Shaping a minibinder against a yippee-like protein

The surface this binder covers on Protein yippee-like, from leotiomyceta, has two parts. One is a loop bearing a lysine, an isoleucine and a serine. The other is a short helical stretch, where a tyrosine sits alongside small polar and charged residues. A 92-residue minibinder lies across both, using its first two helices. All structures and effects on binding here are computed by a prediction model, not measured.

Target: MGLQYPEYLDDHPDVFACNHCKAHFAYLKDIISQNFRGQHGKAFLFHRVANFELSEPTERNMTTGRHIVRDVMCKGCHRTVGWKYDKAYETSEKYKEGKFILEQELLVHIKDPSKFCQQ

Starting binder: SNYELRMMEVLEQVFGIFDQMHAMKAQETNPRRKAIMGEILILLSQLIILAAEMDPRYRREMRRIIRRIIRLARQLGARRIVRQARRVLRRV

The two are predicted to dock like this:
Amino acid sequence: MGLQYPEYLDDHPDVFACNHCKAHFAYLKDIISQNFRGQHGKAFLFHRVANFELSEPTERNMTTGRHIVRDVMCKGCHRTVGWKYDKAYETSEKYKEGKFILEQELLVHIKDPSKFCQQ
Amino acid sequence: SNYELRMMEVLEQVFGIFDQMHAMKAQETNPRRKAIMGEILILLSQLIILAAEMDPRYRREMRRIIRRIIRLARQLGARRIVRQARRVLRRV
């Protein structure tokens, strides 16, 4: 019912954004791991993401055990860009809970040099 | 910031240990040793959770967890894991 507003991530110089519509998703500093795999290759685990929508949760059997996940879609263009872990059933996998996977090939890295010059 | 860059390095090192421990546990046949490896993996998961917050207020808790990992890794005779965990402790 309310308006959907893109959030601009301008507190740090390195931002990952949608490669299609350029909605800002996450700072580089919020990468937890670069050693994940998505459907189309390398994926990043992020602590937090902005400008997204979530699908309904689904159960997935992954190589690391059962998980409940939601597709993550770009708020700007609605393309699926990754998934969010809602639940990890294996105790050693619980670090994933609440965290986001974004697929590298669906991202573009944006630097904001004006942020460095405004001191 | 320097702290955020340091925690990114810590996370990379911790995931390295995590992956090695998973591989070790997959090959372990002794149930008591396998249980210790499982406990280390749980502690590593807790460490990842805290380090990912990028919050210096968790330093003491992270160090406590790392020391517990070191103690358990010594019980296993896992000398490489002990050395790696000590490096993480020095970085935290």

At the outset, the binder's E4 meets K29 of the target loop, while its L11, F15 and A52 rest against the target's I32. Its F15, F18, S45, I48 and I49 gather around the target's Y95, and its H22 and I42 reach the target's E93 and T91, respectively. Every substitution below is in the binder, and each step is compared with the baseline, the best design up to that point.

Step 1. S45R is predicted to be very harmful. In the baseline, this helix 2 serine nestles against the target's S92 and Y95 and hydrogen bonds to their backbone. With arginine, the model cannot place the binder reliably. A serine that reaches the target's main chain implies a close approach, probably too close for so long a side chain. S45 stays.

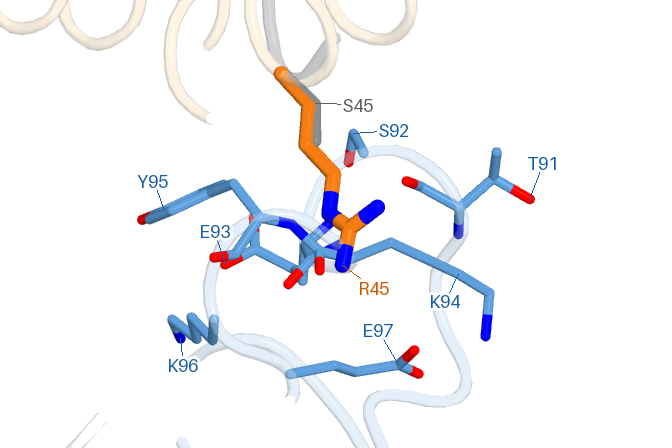
S45R laid onto the earlier design's pose near the target's T91 to E97, with the old side chain gray, the new one orange and target residues blue. These views use one predicted model apiece and draw its polar contacts as dashes; a bond that most other predictions lack is treated as absent in the text.

Step 2. L41S/I48V brings a large predicted loss. Both positions are on helix 2, where L41 only grazes the target's S92 and I48 leans on the target's Y95. The variant has no dependable docked structure. Both substitutions remove hydrophobic bulk, which could loosen the interface or the binder's own core, but their effects cannot be separated. Neither is kept.

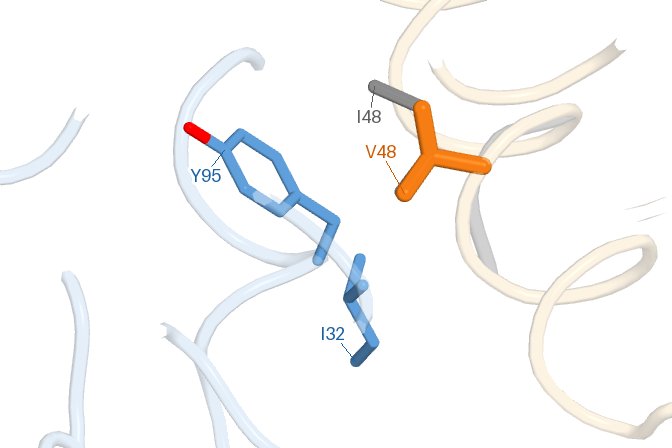
I48V laid onto the earlier design's pose, beside the target's I32 and Y95.

Step 3. L5Y/F18L is expected to be a much stronger binder. Position 5, on helix 1, has no consistent contact with the target as either leucine or tyrosine. Further along that helix, F18 touches the target's S92 and Y95, whereas L18 keeps only Y95. The smaller side chain may let the helices settle more comfortably around the tyrosine, but the contacts do not explain the gain, and neither substitution can be credited alone. Both enter the baseline.

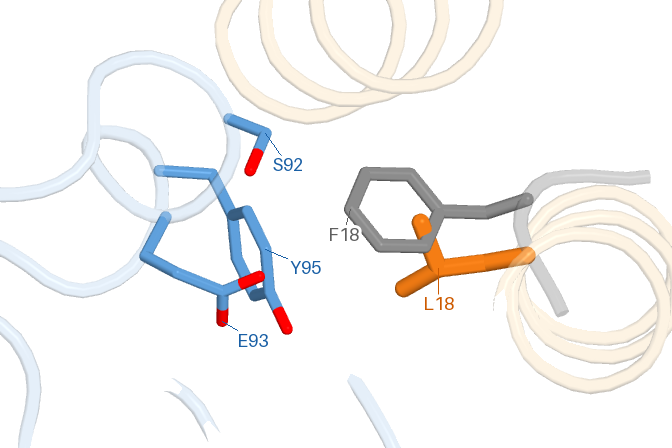
F18L with the target's S92, E93 and Y95.

Step 4. I42V/I49M is predicted to be harmful. On helix 2, V42 lies against the target's T91 and S92 just as I42 does, and M49 takes over from I49 against the target's Y95. With the partners unchanged, the cause is not evident. Valine is shorter and methionine more flexible than isoleucine, so either might fit less snugly. Both isoleucines remain.

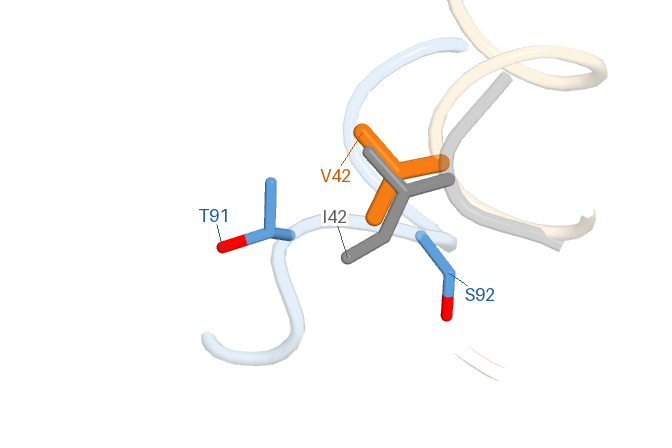
I42V next to the target's T91 and S92.

Step 5. For L18K/I48F, the prediction is a large loss. L18 on helix 1 and I48 on helix 2 both give the target's Y95 an aliphatic surface to lie against, and once they are replaced the binder's placement becomes uncertain. Lysine brings a charge to this hydrophobic cluster and phenylalanine brings a bulky ring. Either could disrupt it, and the pair is dropped.

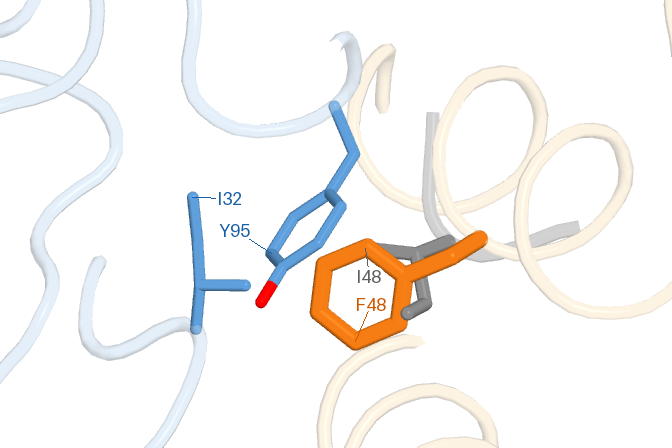
I48F shown with the target's I32 and Y95.

Step 6. I49W is expected to be a far weaker binder. The compact isoleucine on helix 2 sits against the target's Y95, while the tryptophan variant yields no trustworthy complex. Tryptophan is hydrophobic too, so the likely problem is the size and shape of its rigid double ring. The baseline is unchanged.

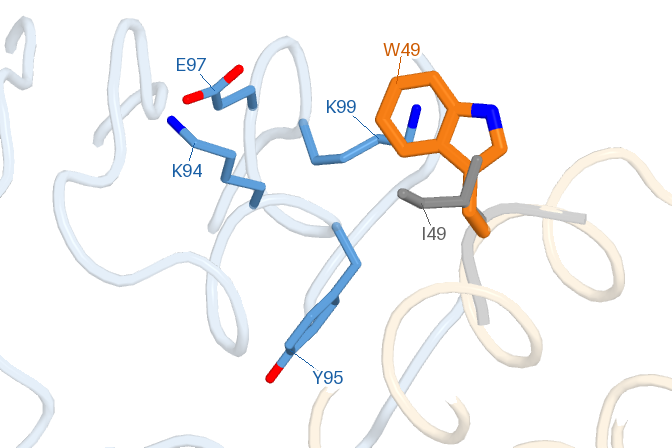
I49W among the target's K94, Y95, E97 and K99.

Step 7. L11F is predicted to be strongly harmful. The new phenylalanine on helix 1 still touches the target's I32, as leucine does, but the binder's A52 on helix 2 loses its own contact with I32. The ring may prop the target loop away from that alanine. An alanine has little reach, so even a small shift could separate the two. L11 is retained.

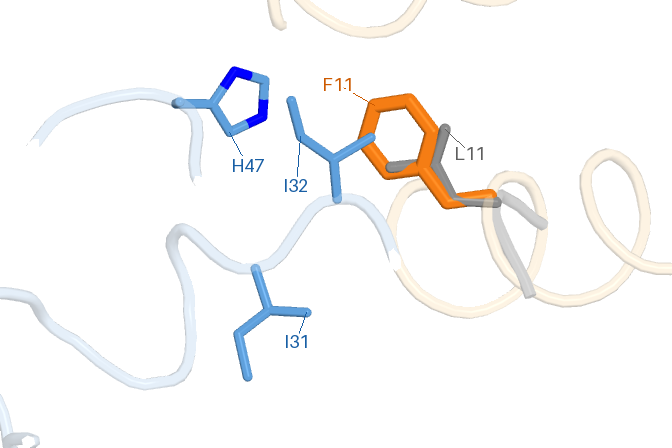
L11F alongside the target's I31, I32 and H47.

Step 8. I49E gives a large predicted loss. The hydrophobic contact between I49 and the target's Y95 gives way to a complex the model cannot settle on. Burying a carboxylate against an aromatic ring is costly, and the target's nearby K94 does not appear to compensate. Together with step 6, this suggests that position 49 needs both nonpolar character and moderate size, so isoleucine stays.

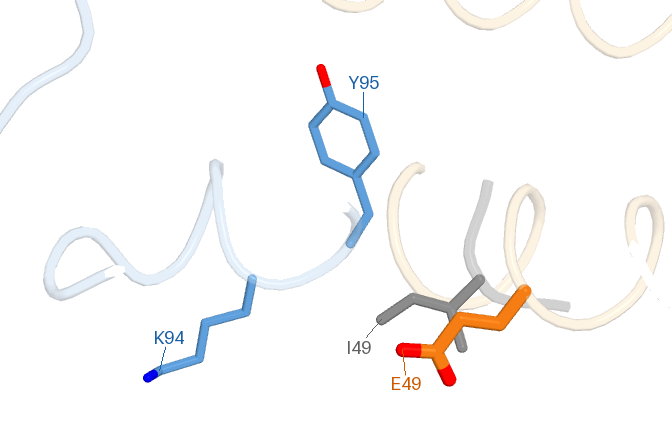
I49E near the target's K94 and Y95.

Step 9. M54L is predicted to be helpful. Position 54 lies in the binder loop after helix 2, where methionine only brushes the target's K29. Leucine makes firmer contact, plausibly using the hydrocarbon stem of the lysine. The gain comes even though the binder's E4 loses the salt bridge it makes to K29 in the baseline, so closer contact from the loop seems to outweigh that charge pair. L54 is carried forward.

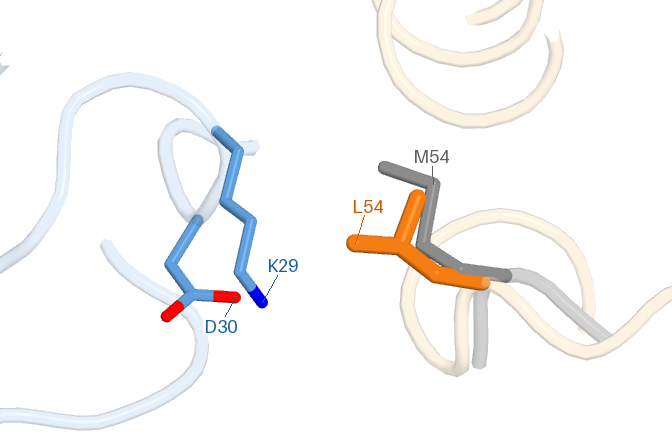
M54L beside the target's K29 and D30.

Step 10. L11I is expected to be a much weaker binder. Leucine rests against the target's I32, but its isomer leaves the binding mode unresolved. Isoleucine branches closer to the backbone, which changes where its bulk lies and suits a helix somewhat less well. Since phenylalanine also fares poorly here, the site appears to select for leucine's shape as well as its hydrophobicity. The substitution is discarded.

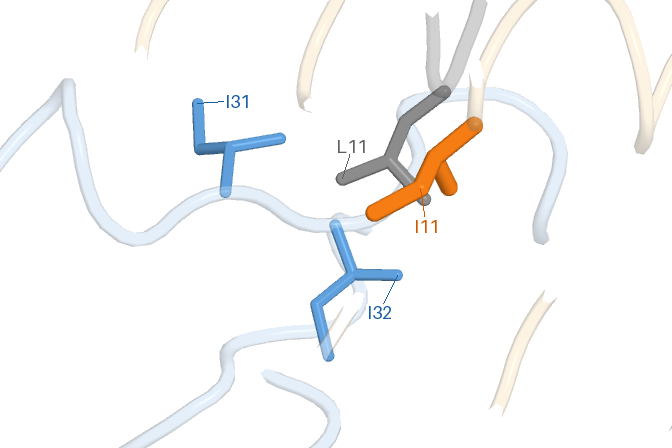
L11I with the target's I31 and I32.

Step 11. L11D/F15L comes out as a large predicted loss. In the baseline, L11 touches the target's I32, and F15, a turn along helix 1, spans the target's I32, S33, F36 and Y95. No convincing docked arrangement emerges for the variant. Aspartate puts a charge against a hydrophobic partner, and leucine shrinks a side chain that links both parts of the site. Each is a plausible cause, and neither is adopted.

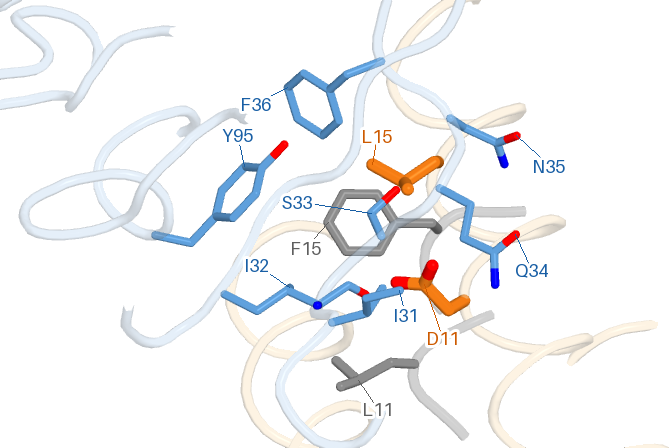
L11D/F15L facing the target's I31 to F36 and Y95.

Step 12. L54Q produces a predicted gain. Where leucine simply lies against the target's K29, glutamine hydrogen bonds to that residue's backbone. Elsewhere, the binder's E4 recovers its salt bridge with K29, its M8 comes into contact with K29, and its A52 reaches the target's H47. A directional bond from the binder loop may seat this whole end of the interface more closely. Q54 joins the baseline.

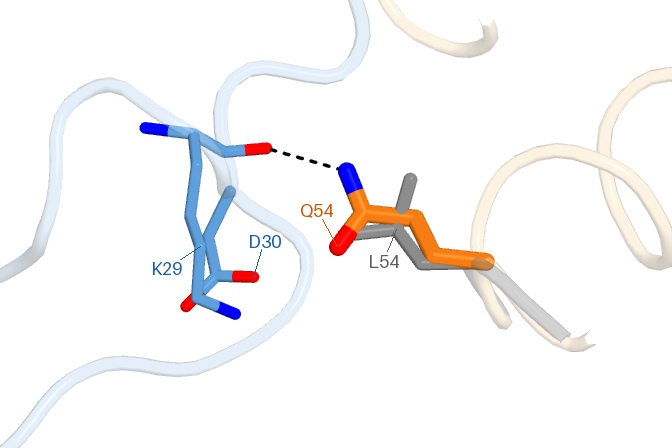
L54Q next to the target's K29 and D30.

Step 13. I48L is predicted to do substantial harm. Leucine still meets the target's Y95, as isoleucine does, but a turn further along helix 2 the binder's A52 loses the target's H47. Moving the branch point may nudge the helix out of position, although the visible change is small for so large an effect. This isolates position 48, which steps 2 and 5 do not, and I48 stays.

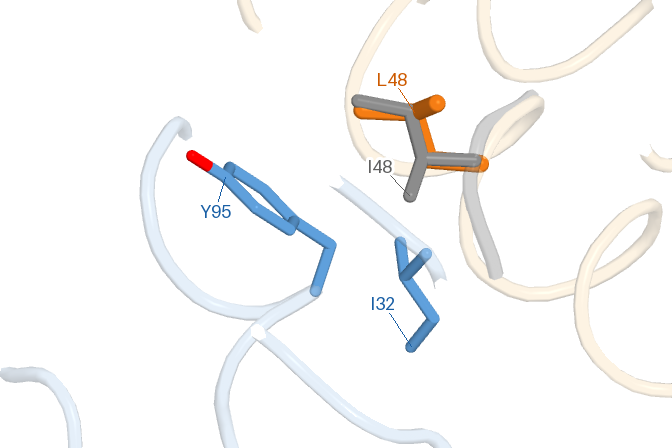
I48L with the target's I32 and Y95.

Step 14. E39K is predicted to be harmless, scoring about level with the baseline. Neither glutamate nor lysine at this helix 2 position holds a lasting contact with the target, which probably explains why reversing the charge matters so little. With no clear benefit, E39 is left in place.

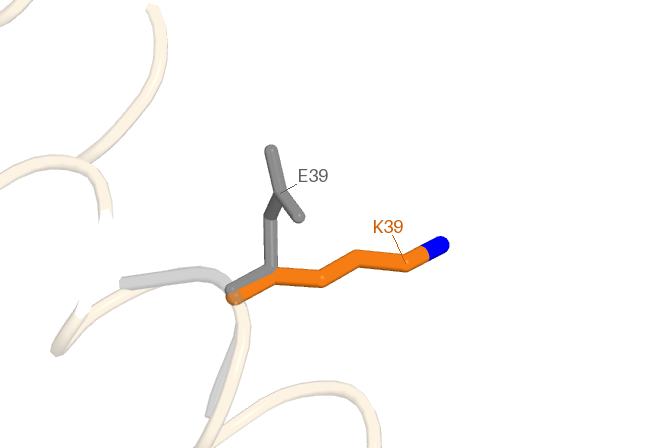
E39K, with no target residue close enough to be drawn.

Step 15. F15W leads to a large predicted loss. The baseline's phenylalanine bridges I32 and S33 of the target loop and Y95 of the target helix. With tryptophan, the model loses confidence in where the binder sits. The space between these two parts of the target may accommodate a single ring but not a larger fused one. F15 is kept.

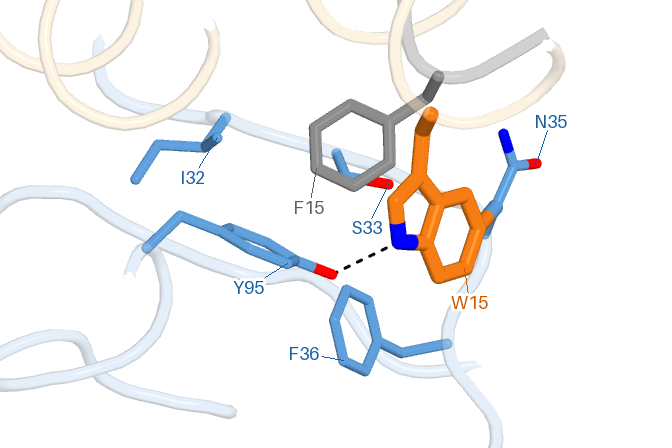
F15W among the target's I32, S33, N35, F36 and Y95.

Step 16. Q54E is expected to be a far weaker binder. Glutamate loses the hydrogen bond to the backbone of the target's K29 and hardly reaches that residue. The binder's E4 and M8 also let go of K29, salt bridge included, while its F15 picks up the target's F36. An acid near a lysine might look attractive, but glutamate lacks the amide hydrogens that can bond to a backbone carbonyl, and the target's neighboring D30 may repel it. Glutamine stays.

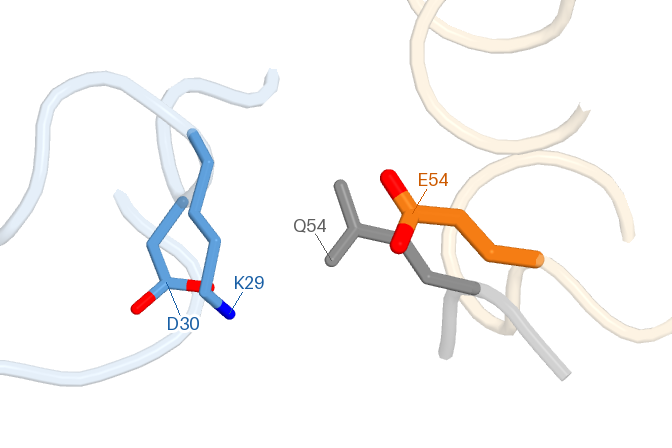
Q54E beside the target's K29 and D30.

The best design overall is the baseline from step 12, which differs from the start by L5Y/F18L/M54Q. It is predicted to be a much stronger binder than the starting design, and its interface is modelled with confidence.

Final binder: SNYEYRMMEVLEQVFGILDQMHAMKAQETNPRRKAIMGEILILLSQLIILAAEQDPRYRREMRRIIRRIIRLARQLGARRIVRQARRVLRRV

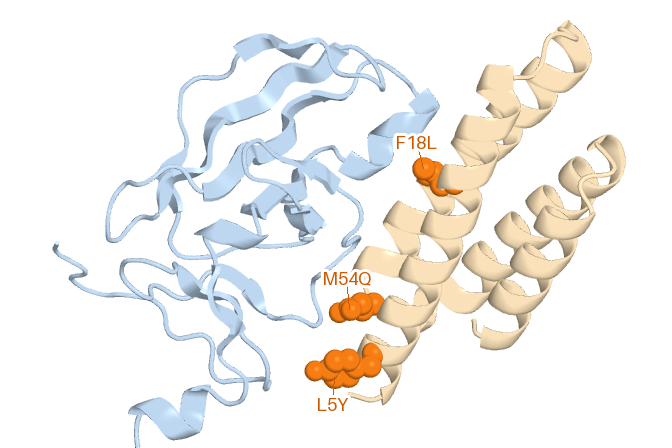
The whole final complex, with the target pale blue, the binder pale orange and the side chains that differ from the start as orange spheres.

For this target, the predictions favor a closely fitted hydrophobic surface around its I32 and Y95. On the binder, that means leucine at 11 and a close-lying alanine at 52 against I32, phenylalanine at 15 spanning both residues, and isoleucines at 48 and 49 against Y95. A small serine at 45 supplies a hydrogen bond to the backbone of the target's Y95. The binder's L18 also meets that tyrosine and its I42 covers the target's T91 and S92, though these positions are only varied in pairs, as is the noncontacting Y5.

At the target's K29, the predictions favor a neutral glutamine at binder position 54 that bonds to the backbone, supported by the binder's E4 salt bridge and M8 contact. They argue against larger rings at binder positions 11, 15 and 49, arginine at 45, glutamate at 49 or 54, and even exchanging leucine and isoleucine at 11 or 48. Away from the interface, at binder position 39, either charge appears acceptable.